Sequence variants of a minibinder against a DUF4287 domain-containing protein

The starting design was a 63-residue minibinder made of two helices joined by a loop, and it could not be placed reliably on its target, a DUF4287 domain-containing protein from Streptomycetaceae. All structures and outcomes described here were computed, and none was measured.

Target sequence: MTATAPHGPASYFPSIEKKYGRPIAEWKDLVRASPLTRHMQLVAWLKSEYGLGHGHANALVAHTLAEHTQSTGNAEGTGNAEGSAAV

Starting design and initial baseline: SSNDNKIIIIKLKLTFIRRVFYVTEILDKLLPEDDKEAEKLFLQIAQALEDELERKIAAVKAQ

Folding the sequences together gives this model.
Amino acid sequence: MTATAPHGPASYFPSIEKKYGRPIAEWKDLVRASPLTRHMQLVAWLKSEYGLGHGHANALVAHTLAEHTQSTGNAEGTGNAEGSAAV
Amino acid sequence: SSNDNKIIIIKLKLTFIRRVFYVTEILDKLLPEDDKEAEKLFLQIAQALEDELERKIAAVKAQ
């Protein structure tokens, strides 16, 4: 159970999957495959290319970039930087 | 200390990402039916936050 209280970008994920019909994993792959590296570029790109609403695009980019940033810092692994339950 | 700078930069990036997301969440609540105005304010605020992040990263790398 990862959603004891709605917070963070993950709170948007059910509505994203429902509205656009694409799993979050595929959205993350799209963001990771993009040559764009800046948060604001990625948000604008998702909005222009896939028609995402502003909040949905920002949630996907925020989650994907935080996940990538956290994995590069957690190689030695003292675990979660988030205040939610571990995944 | 090179490892310390890397950790500081990671924390700066995570803080920025969380702040930008919080701006989106606040604007969604304040302007729920005006997505264009929320987007306009988001872009202004997020650009300023990203510029500040880049200045902080540069300062860390310059030590």
């Amino acid at each position: 159970m990862t959603a004891t209280a709605p917070h963070g970008p993950a709170s948007y994920f059910p509505s994203i999957e429902k509205k656009y019909g694409r799993p979050i994993a595929e959205w993350k792959d799209l963001v990771r495959a993009s040559p764009l590296t800046r948060h604001m570029q990625l948000v604008a790109w998702l909005k222009s290319e896939y028609g995402l609403g502003h909040g949905h695009a920002n949630a996907l980019v925020a989650h994907t970039l935080a996940e990538h940033t956290q994995s590069t810092g957690n190689a030695e692994g003292t675990g979660n930087a988030e205040g939610s339950a571990a995944v | 200390s090179s490892n310390d700078n890397k950790i500081i930069i990671i924390k700066l990036k995570l803080t920025f990402i969380r702040r930008v997301f919080y701006v989106t969440e606040i604007l969604d609540k304040l302007l729920p039916e005006d997505d264009k105005e929320a987007e306009k304010l988001f872009l202004q605020i997020a650009q300023a936050l990203e510029d500040e992040l880049e200045r902080k990263i540069a300062a860390v790398k310059a030590q």

Mutant 1. F to G at position 21, in the binder's first helix, was predicted to hurt binding. Neither design had a reliable placement, so contacts could not explain the result. Glycine removes the aromatic ring and tends to destabilize helices, and either effect may have contributed.

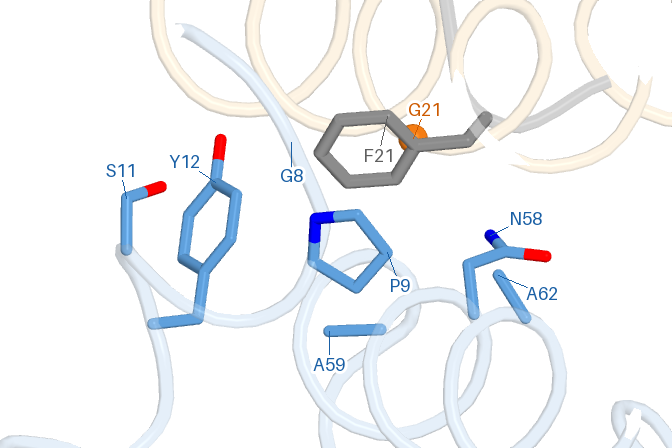
F to G at position 21, with the old side chain in gray, the new residue in orange and target residues, including G8, P9 and Y12, in blue. Only one of the repeated predictions is pictured each time, with dashes for its possible hydrogen bonds; the discussion ignores those that don't recur across predictions.

Mutant 2. With I to W at position 17, in the first helix, the modelled interaction suffered. The placement remained uncertain, leaving it only a possibility that the bulky indole was hard to accommodate.

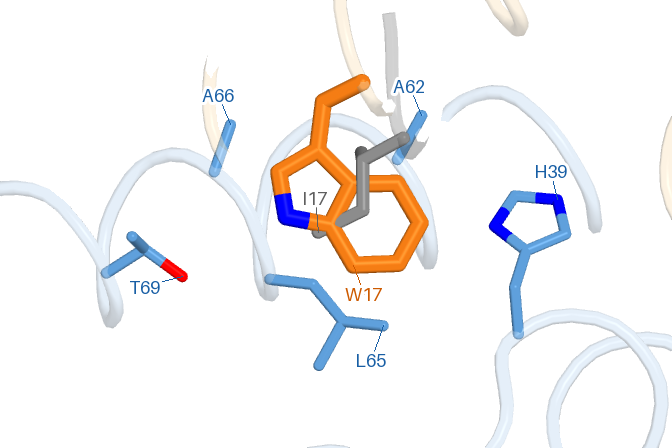
I to W at position 17, with target A62, L65 and A66.

Mutant 3. I to T at position 10 and F to G at position 21 together lowered predicted affinity. Both removed hydrophobic surface from the first helix, but no contacts could be assigned. The glycine had already been unfavorable alone, so the threonine was not necessarily responsible.

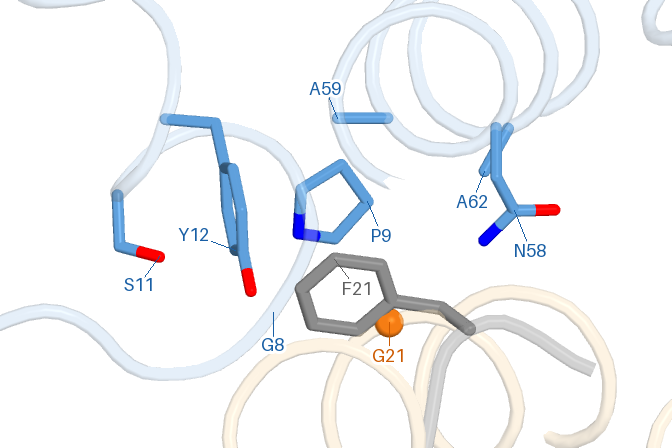
F to G at position 21, with target P9, Y12 and N58.

Mutant 4. E to Y at position 50, in the second helix, seemed not to matter for predicted binding. The tyrosine rested against V87, the last residue of the target sequence, whereas the glutamate had no assignable partner. This contact brought no evident advantage, and the edit was not kept.

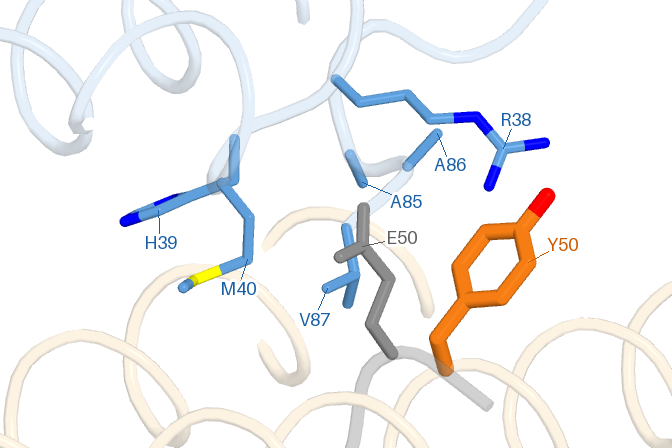
E to Y at position 50, with target R38, H39, M40 and V87.

Mutant 5. With L to H at position 14, in the first helix, the computed interaction weakened. Histidine is more polar than leucine and less inclined to form a helix, but without a dependable pose for either design the cause stayed unresolved.

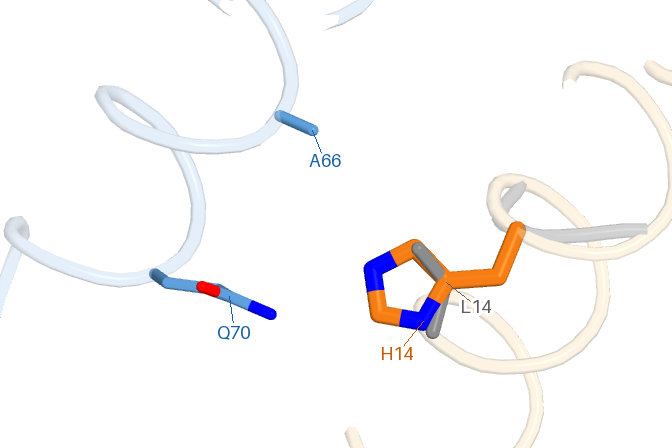
L to H at position 14, with the old binder laid onto the new pose beside target A66 and Q70.

Mutant 6. L to V at positions 14 and 43, one in each helix, reduced expected affinity. The binder again had no settled position. Shorter, beta-branched side chains may have cost packing or helix stability, although the two edits could not be separated. The starting design remained the baseline.

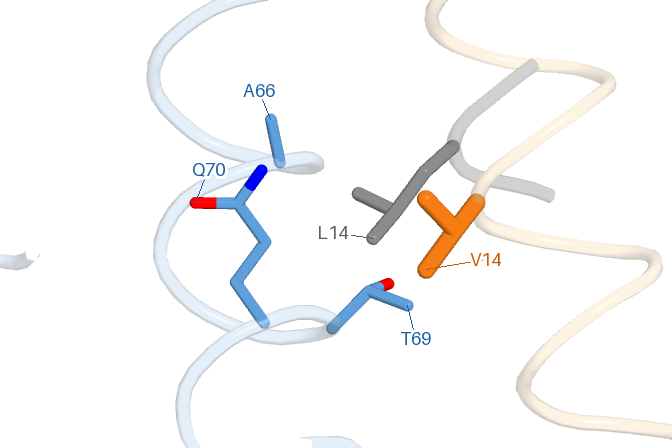
L to V at position 14, with target A66, T69 and Q70.

Mutant 7. E to F at position 25, in the first helix, was predicted to help binding, and this mutant became the baseline. The binder now took a defined pose, in which F25 only grazed target Y12. Such slight contact suggested that losing the charge, or gaining hydrophobic character, mattered more than the fit of the ring.

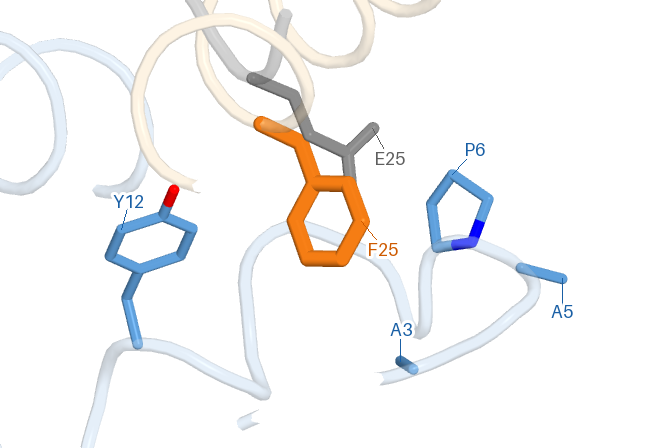
E to F at position 25, with target P6 and Y12.

Mutant 8. With I to T at position 10 alone, the modelled interaction was essentially unaffected, and the edit was not kept. The isoleucine had lain against target T69 and G73, while threonine reached only G73. This part of the first helix apparently tolerated a smaller, more polar residue.

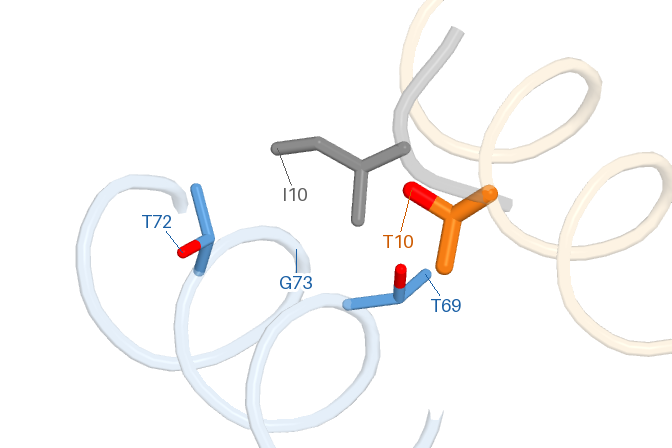
I to T at position 10, with target T69, T72 and G73.

Mutant 9. F to L at position 21 sharply lowered predicted affinity. In the baseline, the ring had lain against target G8, P9 and Y12, but with leucine the binder lost its defined pose. Glycine, proline and tyrosine offer good surfaces for a flat aromatic ring, which leucine probably could not imitate.

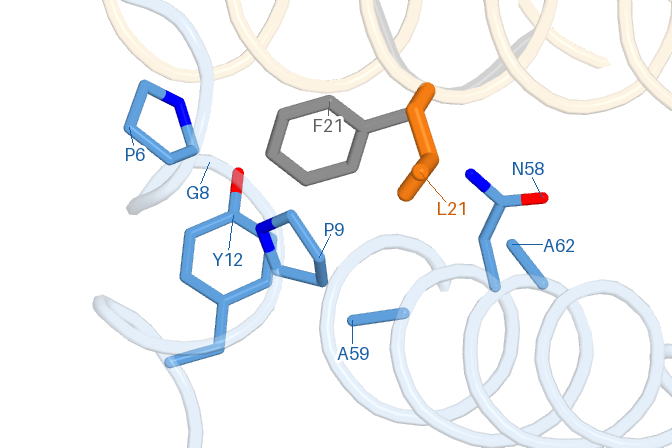
F to L at position 21, with target G8, P9 and Y12.

Mutant 10. F to I at position 21 was predicted to hurt binding severely. The packing against target G8, P9 and Y12 again gave way to an uncertain placement. Alongside the glycine and leucine results, this suggested a need for the size and shape of phenylalanine, beyond hydrophobicity alone.

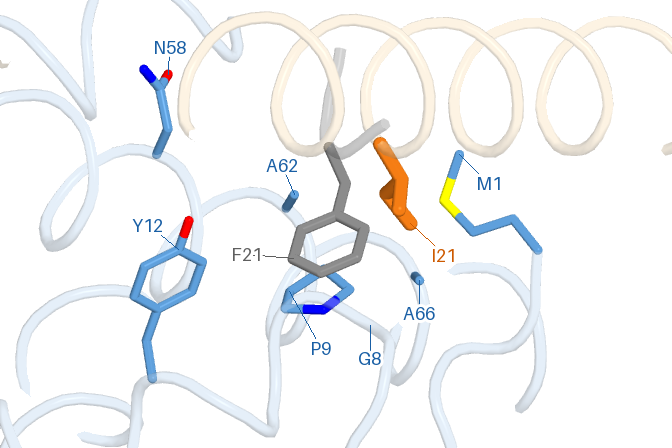
F to I at position 21, with target G8, P9, Y12 and A62.

Mutant 11. With P to G at position 32, in the loop, the modelled interaction benefited greatly, and the edit joined the baseline. Neither residue had a persistent target contact, but distant binder K6 gained packing and a salt bridge with target E76. A more flexible loop may have let the helices settle better against the target.

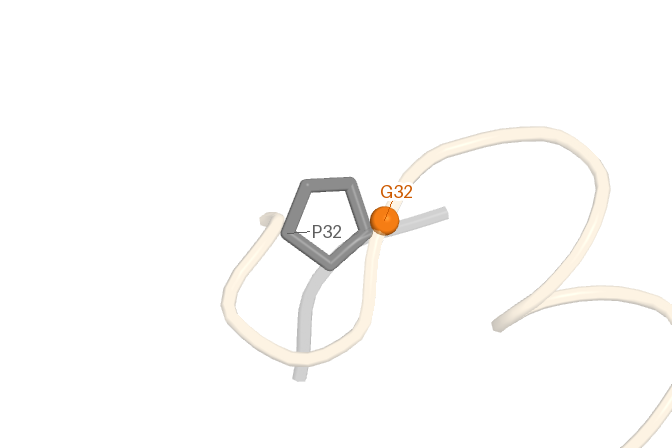
P to G at position 32, with no target residue close enough to be drawn.

Mutant 12. D to S at position 35, also in the loop, raised predicted affinity and was carried forward. The aspartate had made no lasting contact, whereas serine brushed target H54, and binder D28 gained a hydrogen bond to that histidine. Removing a charge from this acidic stretch may have helped D28 take up its position.

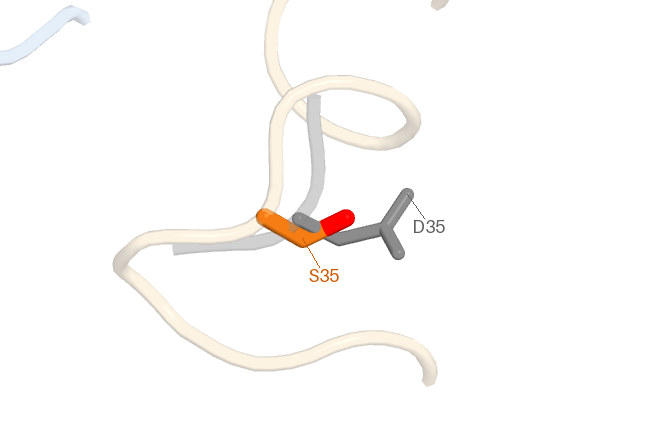
D to S at position 35, with no target residue near enough to appear.

Mutant 13. D to M at position 28, late in the first helix, was predicted to hurt binding greatly. The aspartate had formed hydrogen bonds with target Y12 and H54, and the mutant could not be placed reliably. Methionine cannot reproduce a carboxylate's hydrogen bonding, which had probably helped to orient the binder.

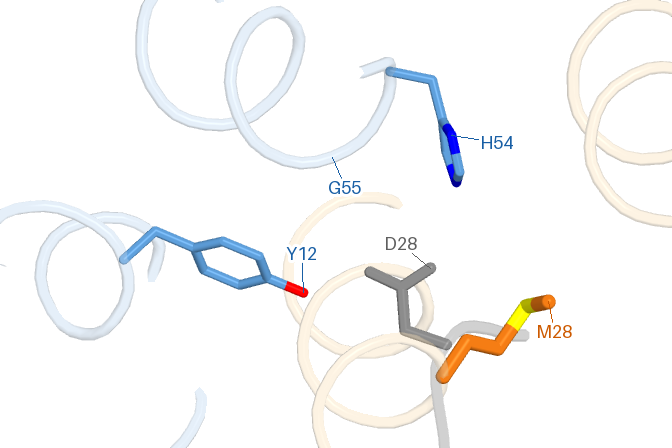
D to M at position 28, with the mutant laid onto the earlier pose beside target Y12, H54 and G55.

Mutant 14. With N to L at position 3 and F to L at position 25, the computed interaction improved, and both edits entered the baseline. L3 lightly touched target E76, where asparagine had lacked a regular partner. L25 sat against target Y12, which phenylalanine had only grazed. A closer fit at Y12 or a steadier start to the first helix could have accounted for the gain, but neither edit was tested alone.

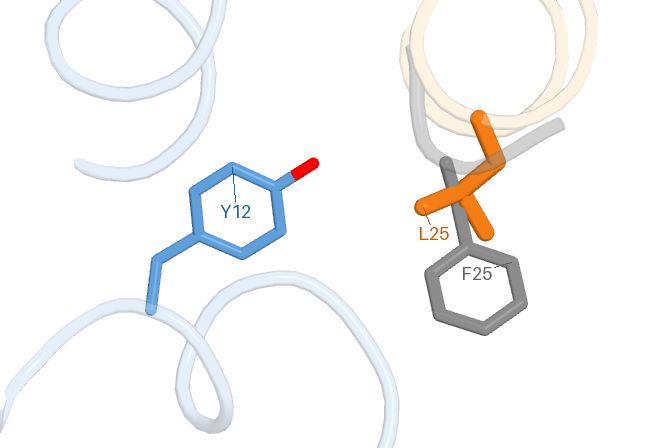
F to L at position 25, with target Y12.

Mutant 15. I to F at position 17 lowered expected affinity. Both residues lay against target A62, L65 and A66. Elsewhere, binder V20 gained a backbone hydrogen bond to target N58, while binder T24 and Q47 met target G55 and M40, respectively. These contacts did not explain the decline, although the earlier tryptophan result also suggested that this helical patch suited an aliphatic side chain better than a bulky ring.

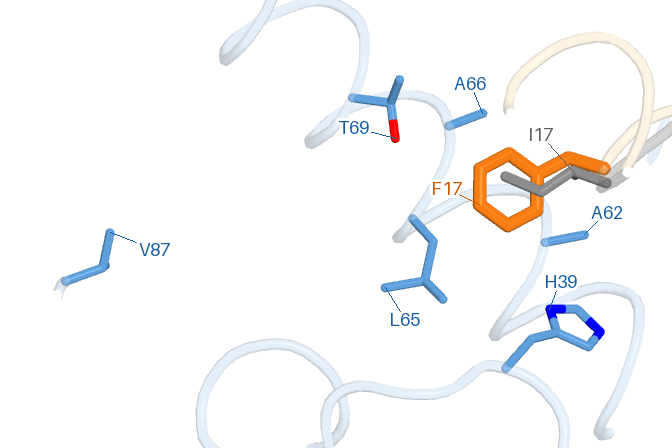
I to F at position 17, with target A62, L65 and A66.

Mutant 16. I to Y at position 17 and F to Y at position 42 were together predicted to hurt binding severely. Y17 retained the contacts with target A62, L65 and A66. Y42, in the second helix, stayed against target M40, H54 and N58 and added hydrogen bonds to H39 and N58. Binder V20 and T24 also gained contacts. Burying hydroxyl groups may have cost more than the new bonds returned, or bulk at position 17 may again have interfered; each edit's share was unknown.

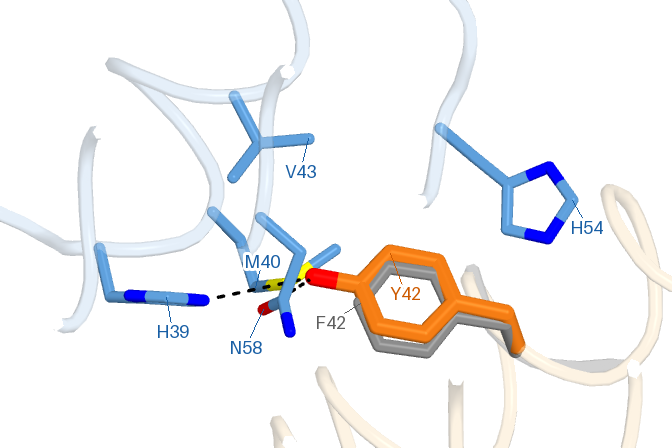
F to Y at position 42, with target H39, M40, H54 and N58.

Mutant 17. With I to L at position 10 and F to Y at position 16, the modelled interaction suffered greatly. L10 kept target T69 but lost G73, and Y16 lay against target H39 as phenylalanine had. Binder V20, T24 and D28 gained contacts, but binder K13, E39 and E50 lost their packing against target T69, H54 and H39, respectively. This suggested an unfavorable rearrangement across both helices that could not be assigned to either edit.

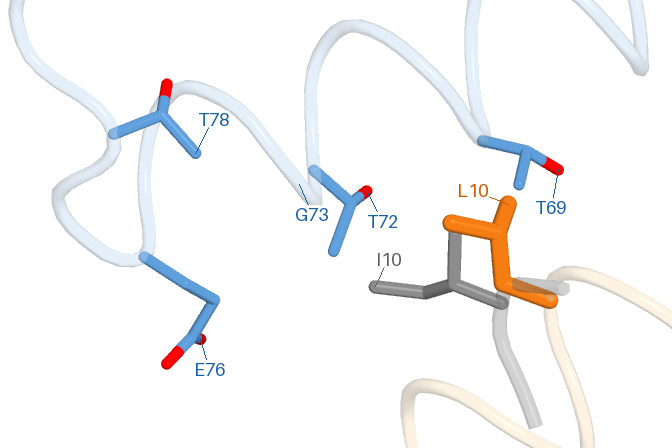
I to L at position 10, with target T69, G73 and E76.

Mutant 18. E to I at position 50 sharply reduced predicted affinity. The glutamate had rested against target R38, H39 and M40 and formed hydrogen bonds to the backbone of the latter two. Isoleucine merely skimmed M40, and the pose shifted. Binder V20, F21 and T24 found new contacts, but I10 and K13 left target T69, and D28 lost its bond to target H54. The carboxylate probably anchored this pose, which could explain why tyrosine had made little difference in the starting design, where no pose was established.

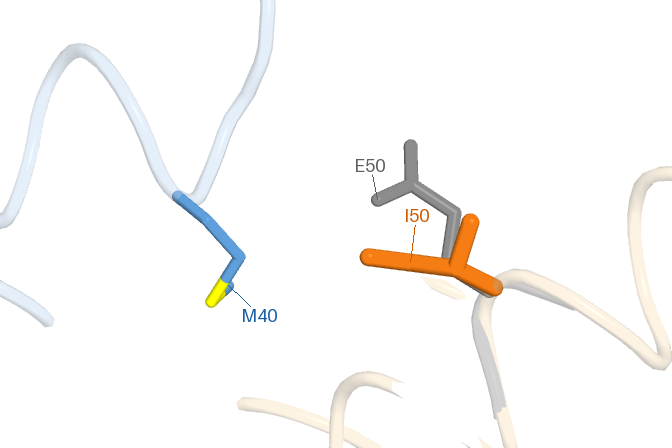
E to I at position 50, with the old binder laid onto the new pose beside target M40.

Mutant 19. L to R at position 14 was predicted to hurt binding greatly. Leucine had covered target A66 and T69, whereas arginine found no consistent partner. Binder I10 also lost target T69, and binder I17 lost target A66. Consistent with the histidine and valine mutants, this small, largely nonpolar patch appeared to favor both the reach and the hydrophobicity of leucine.

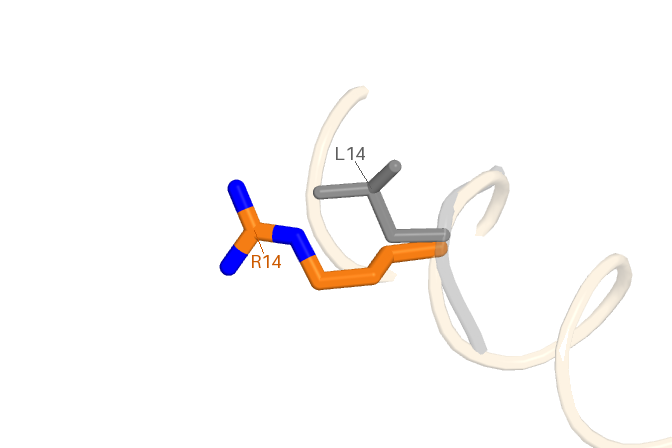
L to R at position 14, with the old binder laid onto the new pose and no target residue close enough to be drawn.

The best design overall was mutant 14, which had a confidently modelled interface and was predicted to bind far better than the start. It carried N to L at position 3, E to L at position 25, P to G at position 32 and D to S at position 35.

Final design: SSLDNKIIIIKLKLTFIRRVFYVTLILDKLLGEDSKEAEKLFLQIAQALEDELERKIAAVKAQ

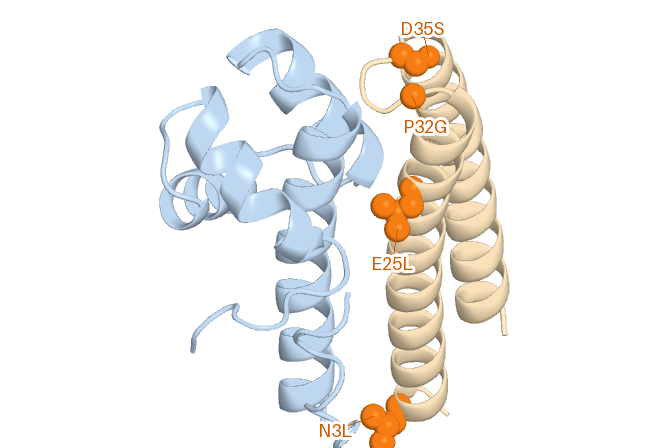
The final complex, with the target in pale blue, the binder in pale orange and side chains that differ from the start as orange spheres.

On the binder's first helix, the predictions favored a hydrophobic face with aliphatic L14 and I17 against the target helix spanning A62 to T69, aromatic F21 against target G8, P9 and Y12, and nonpolar L25 beside Y12. Binder position 10 was more permissive and accepted threonine. On the second helix, binder F42 and A46 covered target M40, while binder E39 and E54 formed salt bridges with target K47 and R38, respectively, although none of these four positions was varied alone.

The predictions also favored carboxylates at binder D28 and E50, for hydrogen bonds to target H54 and the backbone of H39 and M40, along with a loop containing glycine at position 32 and serine at position 35. They disfavored aromatic bulk at position 17, polar or charged residues at 14, loss of the ring at 21, and hydrophobic replacements at 28 or 50 once the pose was established. Added contacts alone were an unreliable guide to predicted affinity.